# Fitting a minibinder to an acidic patch on a chitinase

This site on a chitinase from Sulfurimonas sp. consists mostly of loops crowded with glutamate and aspartate, with tyrosines and a methionine among them. A binder must cover those carboxylates, which are costly to pull out of water, while also fitting the less polar surfaces between them.

Target sequence, possibly a single domain: MKKVNRATLIEMIKNNVDITDVDTSGITDMSELFEGCMTFNQNISGWDVSNVENMYEMFYECEEFNQDISKWDVSNVKDMSYMLSECVLFSQDISKWDVSSVEDMDDIFRGCEIVEENKPKFNK

Starting binder, 93 residues: MKSLEDAKRNVKIGAKKLEDQGINVKKAEVRDADKDTFEPILYLEQDGKKLKVSSYVLAADVDGKKGERAVSRDVRKAARRGLKANGLPAYQQ

Backbone model:
């Protein structure tokens, strides 16, 4: 498993290479990583996101994205604003996410099929 | 006026993000629209076809980091939806 930093990961995404098995454990900023990647739907369920603090617009307008990210440890994430906005097919159950550190949560699910019972509960 | 200059700067940020993703932005401008609103306009060219897309933003919503993000997001959305509606590539050709 190849350990990558943010810059390397962005380059891999631009070249549309397989990113399913990369080691993401050193990344703290995943903001806008797939922003506007309208056809992206690789299985990134195995990514280690436990050190990520910023997921702002991470999947904004990823219209085909619907991978099971329910097991992600998002407990350090502070900004989730627009993270899944316009992910029109996203419907995974992420209700068990620990979102206690999230400070910015504007429009995370705007334009998303996800039902209310599958959403995490904010502002507690 | 300060809010017009903020709107112009923020539209350019959105245009740069589109260009980094392979969308050919030929021109970006902002016009006064109705009372207290600006009209960001992008002129695109993809696959030899020219397309003009626009959005509307409140002058009160263009200031600061939140305004920077909102204006950039609005113009990026307008560009991608306009390209898609015209059968043109919007990301990664």
């Amino acid at each position: 498993m190849k350990k990558v930093n943010r810059a390397t990961l962005i380059e891999m995404i631009k070249n549309n290479v397989d990113i399913t098995d990369v080691d993401t454990s050193g990344i703290t900023d995943m903001s806008e990583l797939f922003e506007g990647c309208m056809t992206f739907n690789q299985n990134i369920s195995g990514w280690d996101v436990s050190n990520v603090e910023n997921m702002y617009e991470m999947f904004y307008e990823c219209e085909e994205f619907n991978q099971d990210i329910s097991k992600w440890d998002v407990s350090n994430v502070k900004d989730m604003s627009y993270m899944l906005s316009e992910c029109v097919l996203f419907s995974q159950d992420i209700s068990k996410w620990d979102v206690s550190s999230v400070e910015d949560m504007d429009d995370i699910f705007r334009g998303c099929e996800i039902v209310e019972e599958n959403k995490p509960k904010f502002n507690k | 006026m300060k809010s017009l200059e903020d709107a112009k700067r923020n539209v350019k940020i959105g245009a740069k993000k589109l260009e980094d993703q392979g969308i050919n932005v030929k021109k970006a401008e902002v016009r006064d629209a109705d009372k207290d609103t600006f009209e960001p306009i992008l002129y695109l060219e993809q696959d030899g076809k020219k397309l003009k897309v626009s959005s509307y933003v409140l002058a009160a919503d263009v200031d600061g980091k939140k305004g920077e993000r909102a204006v950039s997001r609005d113009v990026r959305k307008a560009a991608r939806r306009g390209l898609k509606a015209n059968g043109l590539p919007a990301y990664q050709q």

All structures and effects described here come from computational prediction, not from experiment.

The starting binder makes most of its contacts through arginines and lysines on its second helix, with Lys17 and Gln21 contributing from the first. Each round swaps binder residues in the best design so far and is compared with that design.

## Round 1: glutamate in place of Arg76

Arg76, on the second helix, lies against the target's Glu35 and forms salt bridges with it and Glu57. The swap gives a large predicted loss, with no reliable pose. A carboxylate between those acids probably turns attraction into repulsion.

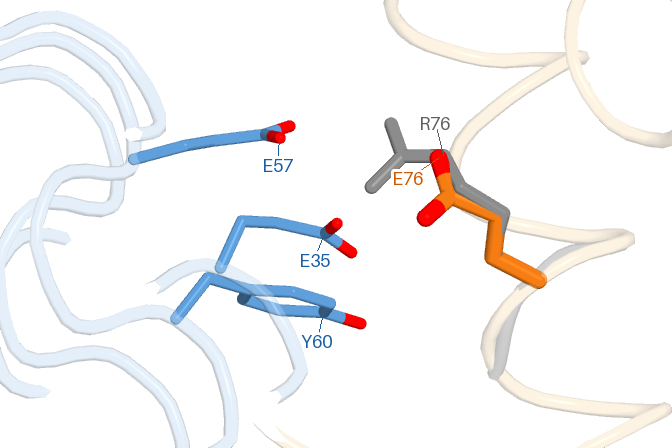
Glutamate in place of Arg76, overlaid on the earlier pose near target Glu35, Glu57 and Tyr60, with the old side chain gray, the new one orange and target residues blue. In every panel, a dashed line is a polar contact in that particular model; only those that persist from model to model count as bonds in the text.

## Round 2: glutamine in place of Arg76

The same arginine, bridging target Glu35 and Glu57, now becomes a neutral amide. The modelled interaction gets much weaker, and the binder's placement is uncertain. Avoiding repulsion is evidently not enough, so the position seems to need arginine's charge or reach.

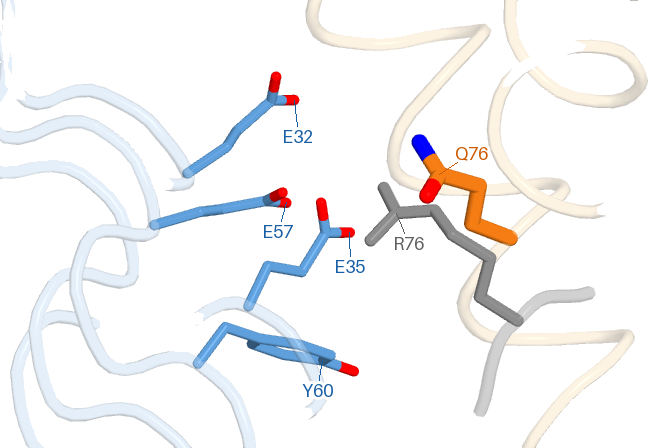
Glutamine in place of Arg76, with target Glu32, Glu35, Glu57 and Tyr60.

## Round 3: valine in place of Tyr91

Tyr91, in the binder's C-terminal loop, only grazes target Gly36 and Met38. The prediction is essentially unchanged, and tyrosine stays. Valine brushes Gly36, while the backbone of binder Gln93 picks up a hydrogen bond to target Thr39. The aromatic ring apparently contributes little.

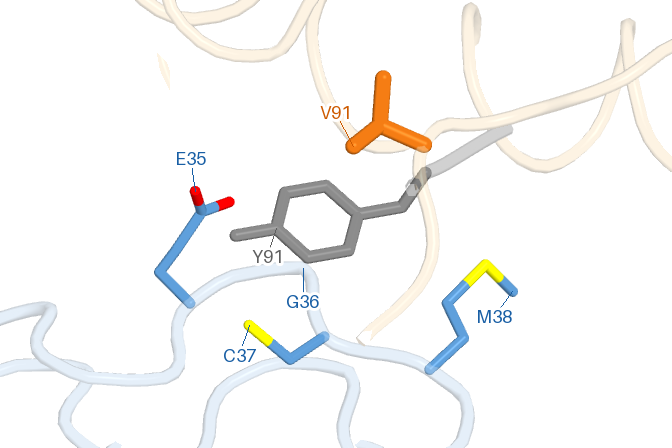
Valine in place of Tyr91, beside target Glu35 through Met38.

## Round 4: isoleucine in place of Arg73, asparagine in place of Arg76, phenylalanine in place of Tyr91

Arg73, on the second helix, hydrogen-bonds to target Tyr56 and Tyr82, pairs with Glu57 and rests on Tyr60 and Tyr82. Arg76 bridges target Glu35 and Glu57, and Tyr91 is marginal. This variant comes out far behind in the prediction, without a dependable pose. Losing Arg76 could be enough, though the effects cannot be separated.

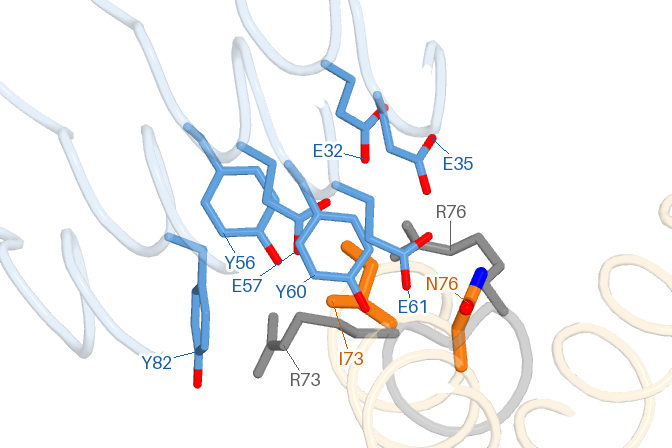
Isoleucine in place of Arg73 and asparagine in place of Arg76, near target Glu35, Glu57, Tyr60 and Tyr82.

## Round 5: proline in place of Lys84

Lys84, late in the second helix, forms a salt bridge with target Glu63. The swap is expected to hurt badly. Proline makes no lasting contact with the target and, lacking a backbone NH, may also distort the helix.

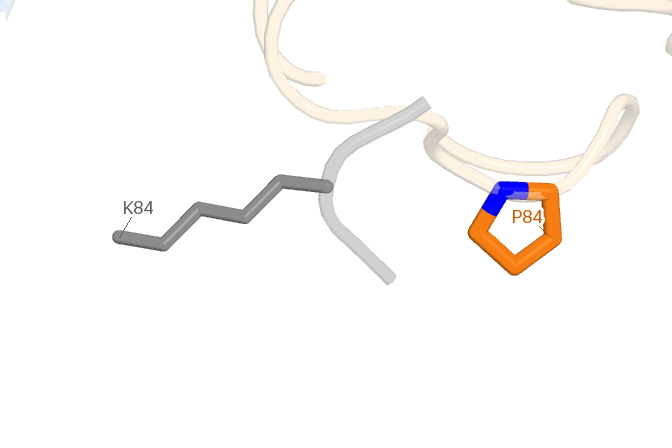
Proline in place of Lys84, with the old binder overlaid on the new pose and no target residue near enough to draw.

## Round 6: glutamine in place of Arg80

Arg80, a helical turn beyond Arg76, pairs with target Glu35 and Glu61 and lies across Gly36 and Met38. The predicted loss is large, and no trustworthy pose emerges. Shorter and uncharged, glutamine probably cannot span those acids and cover the surface beside them.

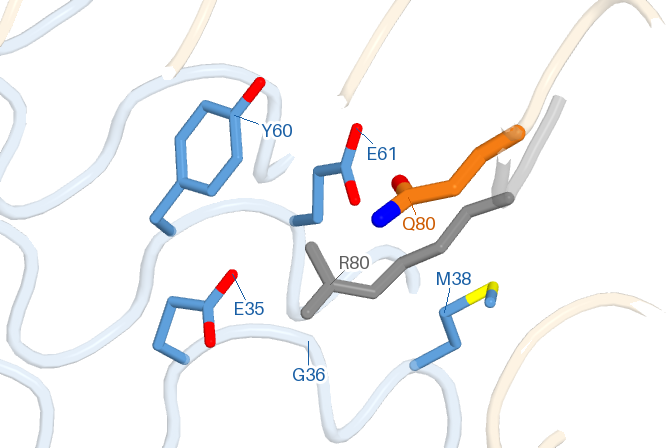
Glutamine in place of Arg80, with target Glu35, Gly36, Met38 and Glu61.

## Round 7: leucine in place of Arg73, histidine in place of Arg76, glutamine in place of Lys77

Arg73 and Arg76 serve the target's tyrosines, Glu35 and Glu57, while neighboring Lys77 leans on target Glu61 and pairs with Glu86. The modelled interaction weakens sharply, leaving the pose unresolved. Removing so much positive charge opposite an acidic surface is a plausible cause, but no single swap can be blamed.

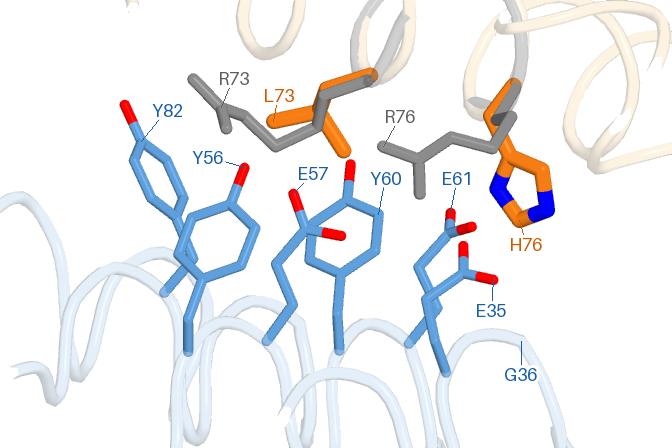
Leucine in place of Arg73 and histidine in place of Arg76, overlaid on the earlier pose near target Glu35, Glu57, Tyr60 and Tyr82.

## Round 8: isoleucine in place of Lys77

Lys77, with its contact to target Glu61 and salt bridge to Glu86, now changes alone. The design falls far behind in the prediction. Isoleucine touches target Tyr60, Glu61 and Glu86, but the salt bridge is gone. Its short, branched shape may fit poorly here, with nothing to offset the lost pairing.

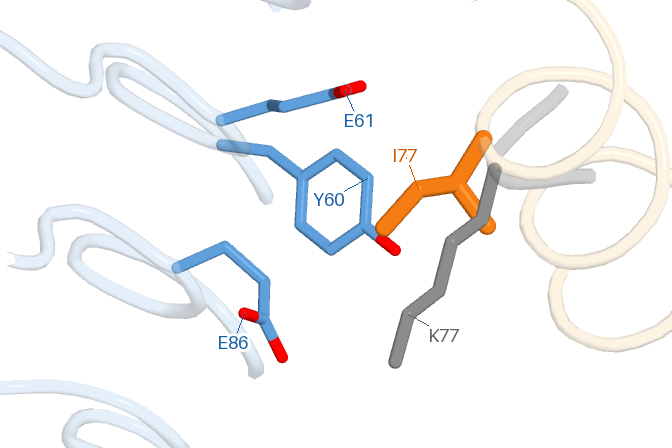
Isoleucine in place of Lys77, with target Tyr60, Glu61 and Glu86.

## Round 9: glutamine in place of Arg76, leucine in place of Lys77, aspartate in place of Tyr91

The helix residues pair with target Glu35, Glu57 and Glu86, while Tyr91 skims Gly36 and Met38. A large predicted loss follows, with no settled pose. Glutamine at 76 does comparable damage alone, so this says little about the other swaps.

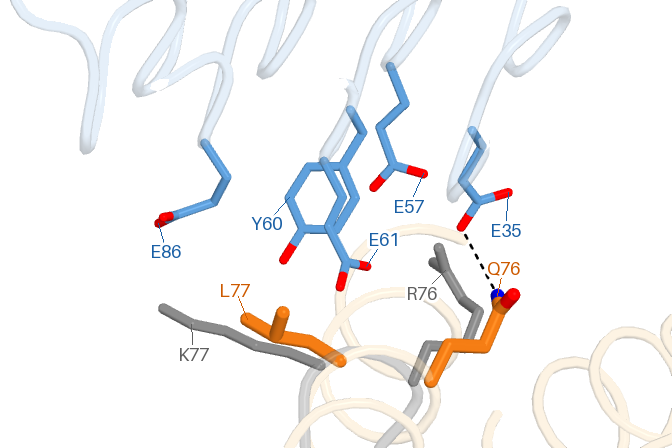
Leucine in place of Lys77 and glutamine in place of Arg76, near target Glu35, Glu57, Glu61 and Glu86.

## Round 10: arginine in place of Tyr91

Tyr91 still has only its glancing contact with target Gly36 and Met38. This swap gives a clear predicted gain and becomes the best design so far.

Arg91 hydrogen-bonds to the backbone of target Leu33 and Glu35 and settles against Gly36 and Cys37. Binder Gln93 also engages the target, touching Asn16 and hydrogen-bonding to the backbone of Ile13 and Thr39. Arginine's long, donor-rich side chain likely reaches carbonyls that tyrosine and valine leave unused.

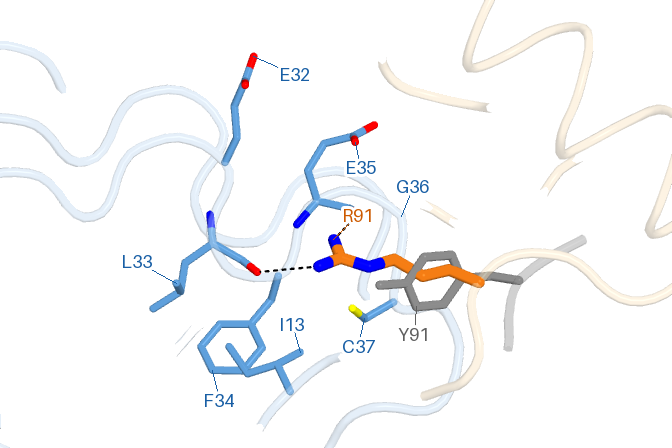
Arginine in place of Tyr91, with target Ile13 and Glu32 through Cys37.

## Round 11: methionine in place of Arg73

Arg73 has polar links to target Tyr56, Glu57 and Tyr82 and sits against Tyr60 and Tyr82. The modelled interaction gets plainly weaker, so the swap is dropped. Methionine keeps the ring packing and loses the polar links, while binder Lys65 finds a salt bridge to target Asp104. It may be keeping arginine's bulk without the bonds that compensate for it.

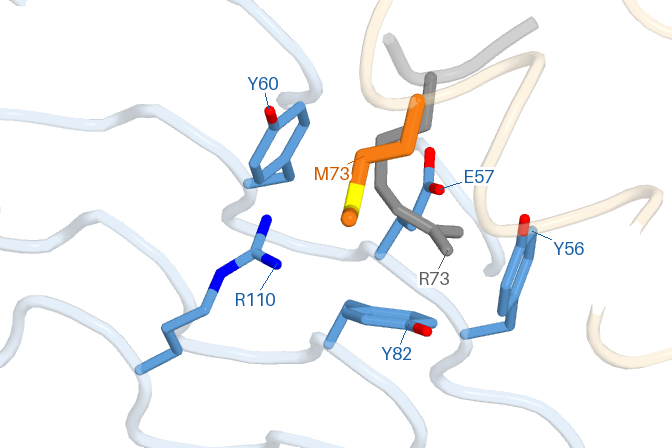
Methionine in place of Arg73, among target Tyr56, Glu57, Tyr60 and Tyr82.

## Round 12: alanine in place of Arg73

The same arginine, tied to the target's tyrosines and Glu57, is cut back to a methyl group. The variant comes out clearly ahead in the prediction and is carried forward.

Ala73 still touches target Tyr60 and Tyr82, and its backbone hydrogen-bonds to Tyr60. Binder Lys17 now pairs with target Glu57, Lys65 pairs with Asp104, and Lys66 meets Asp106, although binder Gln93 loses its Asn16 contact and its backbone bond to Thr39. Since methionine also gains the Asp104 bridge, the better explanation may be that a small residue lets the helix sit closer.

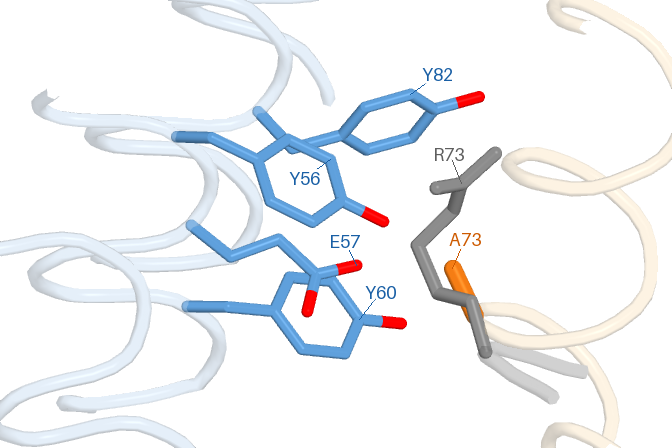
Alanine in place of Arg73, among target Tyr56, Glu57, Tyr60 and Tyr82.

## Round 13: glutamine in place of Lys65, tyrosine in place of Arg76, methionine in place of Ala90

Lys65, early in the second helix, pairs with target Asp104, Arg76 bridges Glu35 and Glu57, and loop residue Ala90 grazes Met38. Together the swaps are expected to hurt severely, and the pose becomes unreliable. Arg76 is again the leading suspect, though the others may contribute.

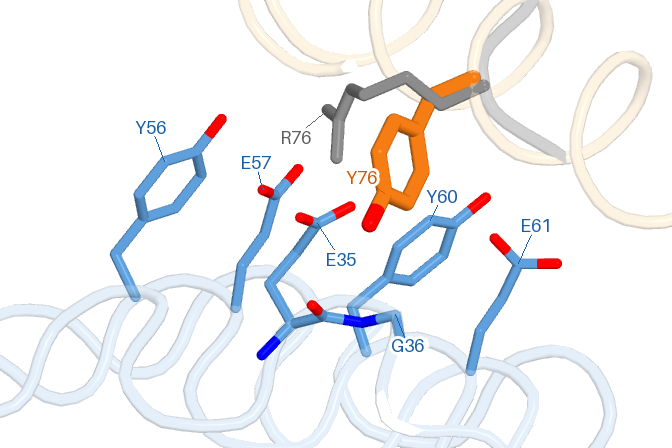
Tyrosine in place of Arg76, overlaid on the earlier pose near target Glu35, Glu57 and Tyr60.

## Round 14: arginine in place of Lys77

Lys77 now rests on target Glu61 and Glu86 and pairs with the latter, but also sits near the positive Arg110. The prediction hardly moves, and lysine stays. Arginine reproduces both the salt bridge and the like-charge encounter, which likely explains the tie.

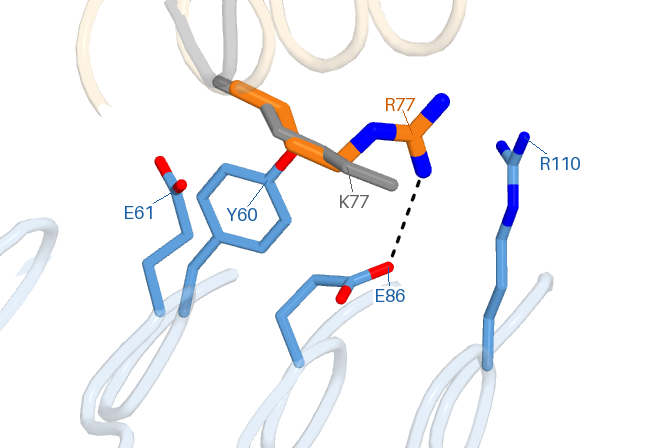
Arginine in place of Lys77, with target Glu61, Glu86 and Arg110.

## Round 15: tyrosine in place of Lys77, glutamine in place of Arg81, arginine in place of Gln92

Lys77 and Arg81, a helical turn apart, both pair with target Glu86, with Lys77 close to Arg110. Loop residue Gln92 has no stable contact. The modelled interaction gets clearly stronger, making this the best design so far.

Tyr77 lies on target Glu61 and Glu86 without bringing a charge near Arg110. Gln81 hydrogen-bonds to target Glu61 and Glu63, Arg92 bonds to the backbone of Glu35, and binder Lys84 adds packing on Met38. These changes seem to outweigh the lost salt bridges, but the credit belongs to the set.

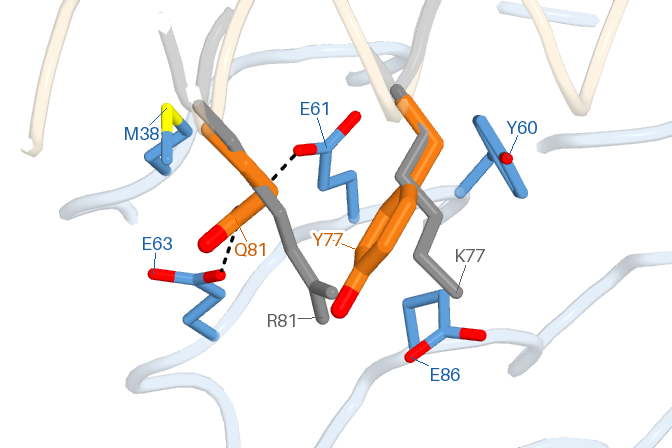
Tyrosine in place of Lys77 and glutamine in place of Arg81, near target Glu61, Glu63 and Glu86.

## Round 16: phenylalanine in place of Tyr77

Tyr77 rests against target Glu61 and Glu86. Removing its hydroxyl makes no real difference in the prediction, and tyrosine is retained. Phenylalanine covers the same residues, suggesting that the ring provides the contact.

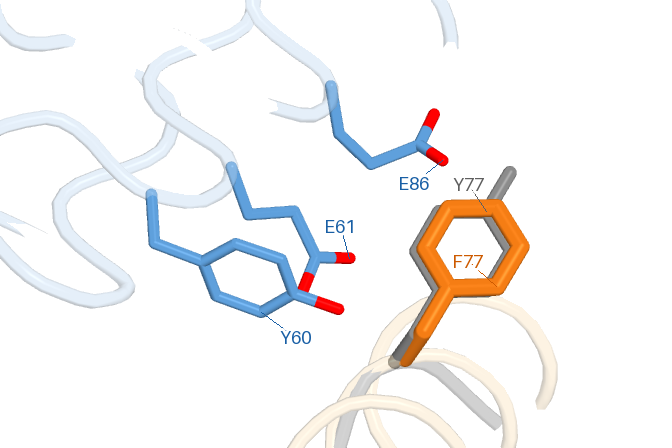
Phenylalanine in place of Tyr77, with target Tyr60, Glu61 and Glu86.

## What this target wants from a binder

The best design overall comes from round 15. It carries Ala73, Tyr77, Gln81, Arg91 and Arg92, and is predicted to interact far more strongly than the start, with a confidently modelled interface.

Final sequence: MKSLEDAKRNVKIGAKKLEDQGINVKKAEVRDADKDTFEPILYLEQDGKKLKVSSYVLAADVDGKKGERAVSADVRYAARQGLKANGLPARRQ

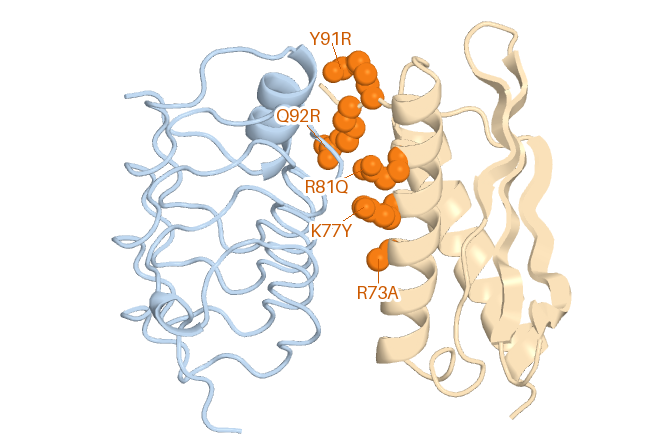
The final complex, with the target pale blue, the binder pale orange and side chains that differ from the start as orange spheres.

The predictions favor arginine at binder positions 76 and 80, anchoring target Glu35, Glu57 and Glu61. Around that core, binder Lys17, Lys65, Lys66, Arg69 and Lys84 pair with further acids, and Asp74 meets target Arg110, though most of these are not tested individually.

Position 73, against the target's tyrosines, does best with small alanine. Position 77 accepts lysine or arginine, or an aromatic ring when Gln81 and Arg92 accompany it. In the C-terminal loop, the predictions favor long hydrogen-bond donors near the target backbone around Glu35. Arg91 gives a predicted gain alone, although in the final model it is Arg92 that makes this contact.

The swaps to avoid, on these predictions, are neutral or acidic replacements at 76, glutamine at 80, methionine at 73, isoleucine at 77 and proline at 84.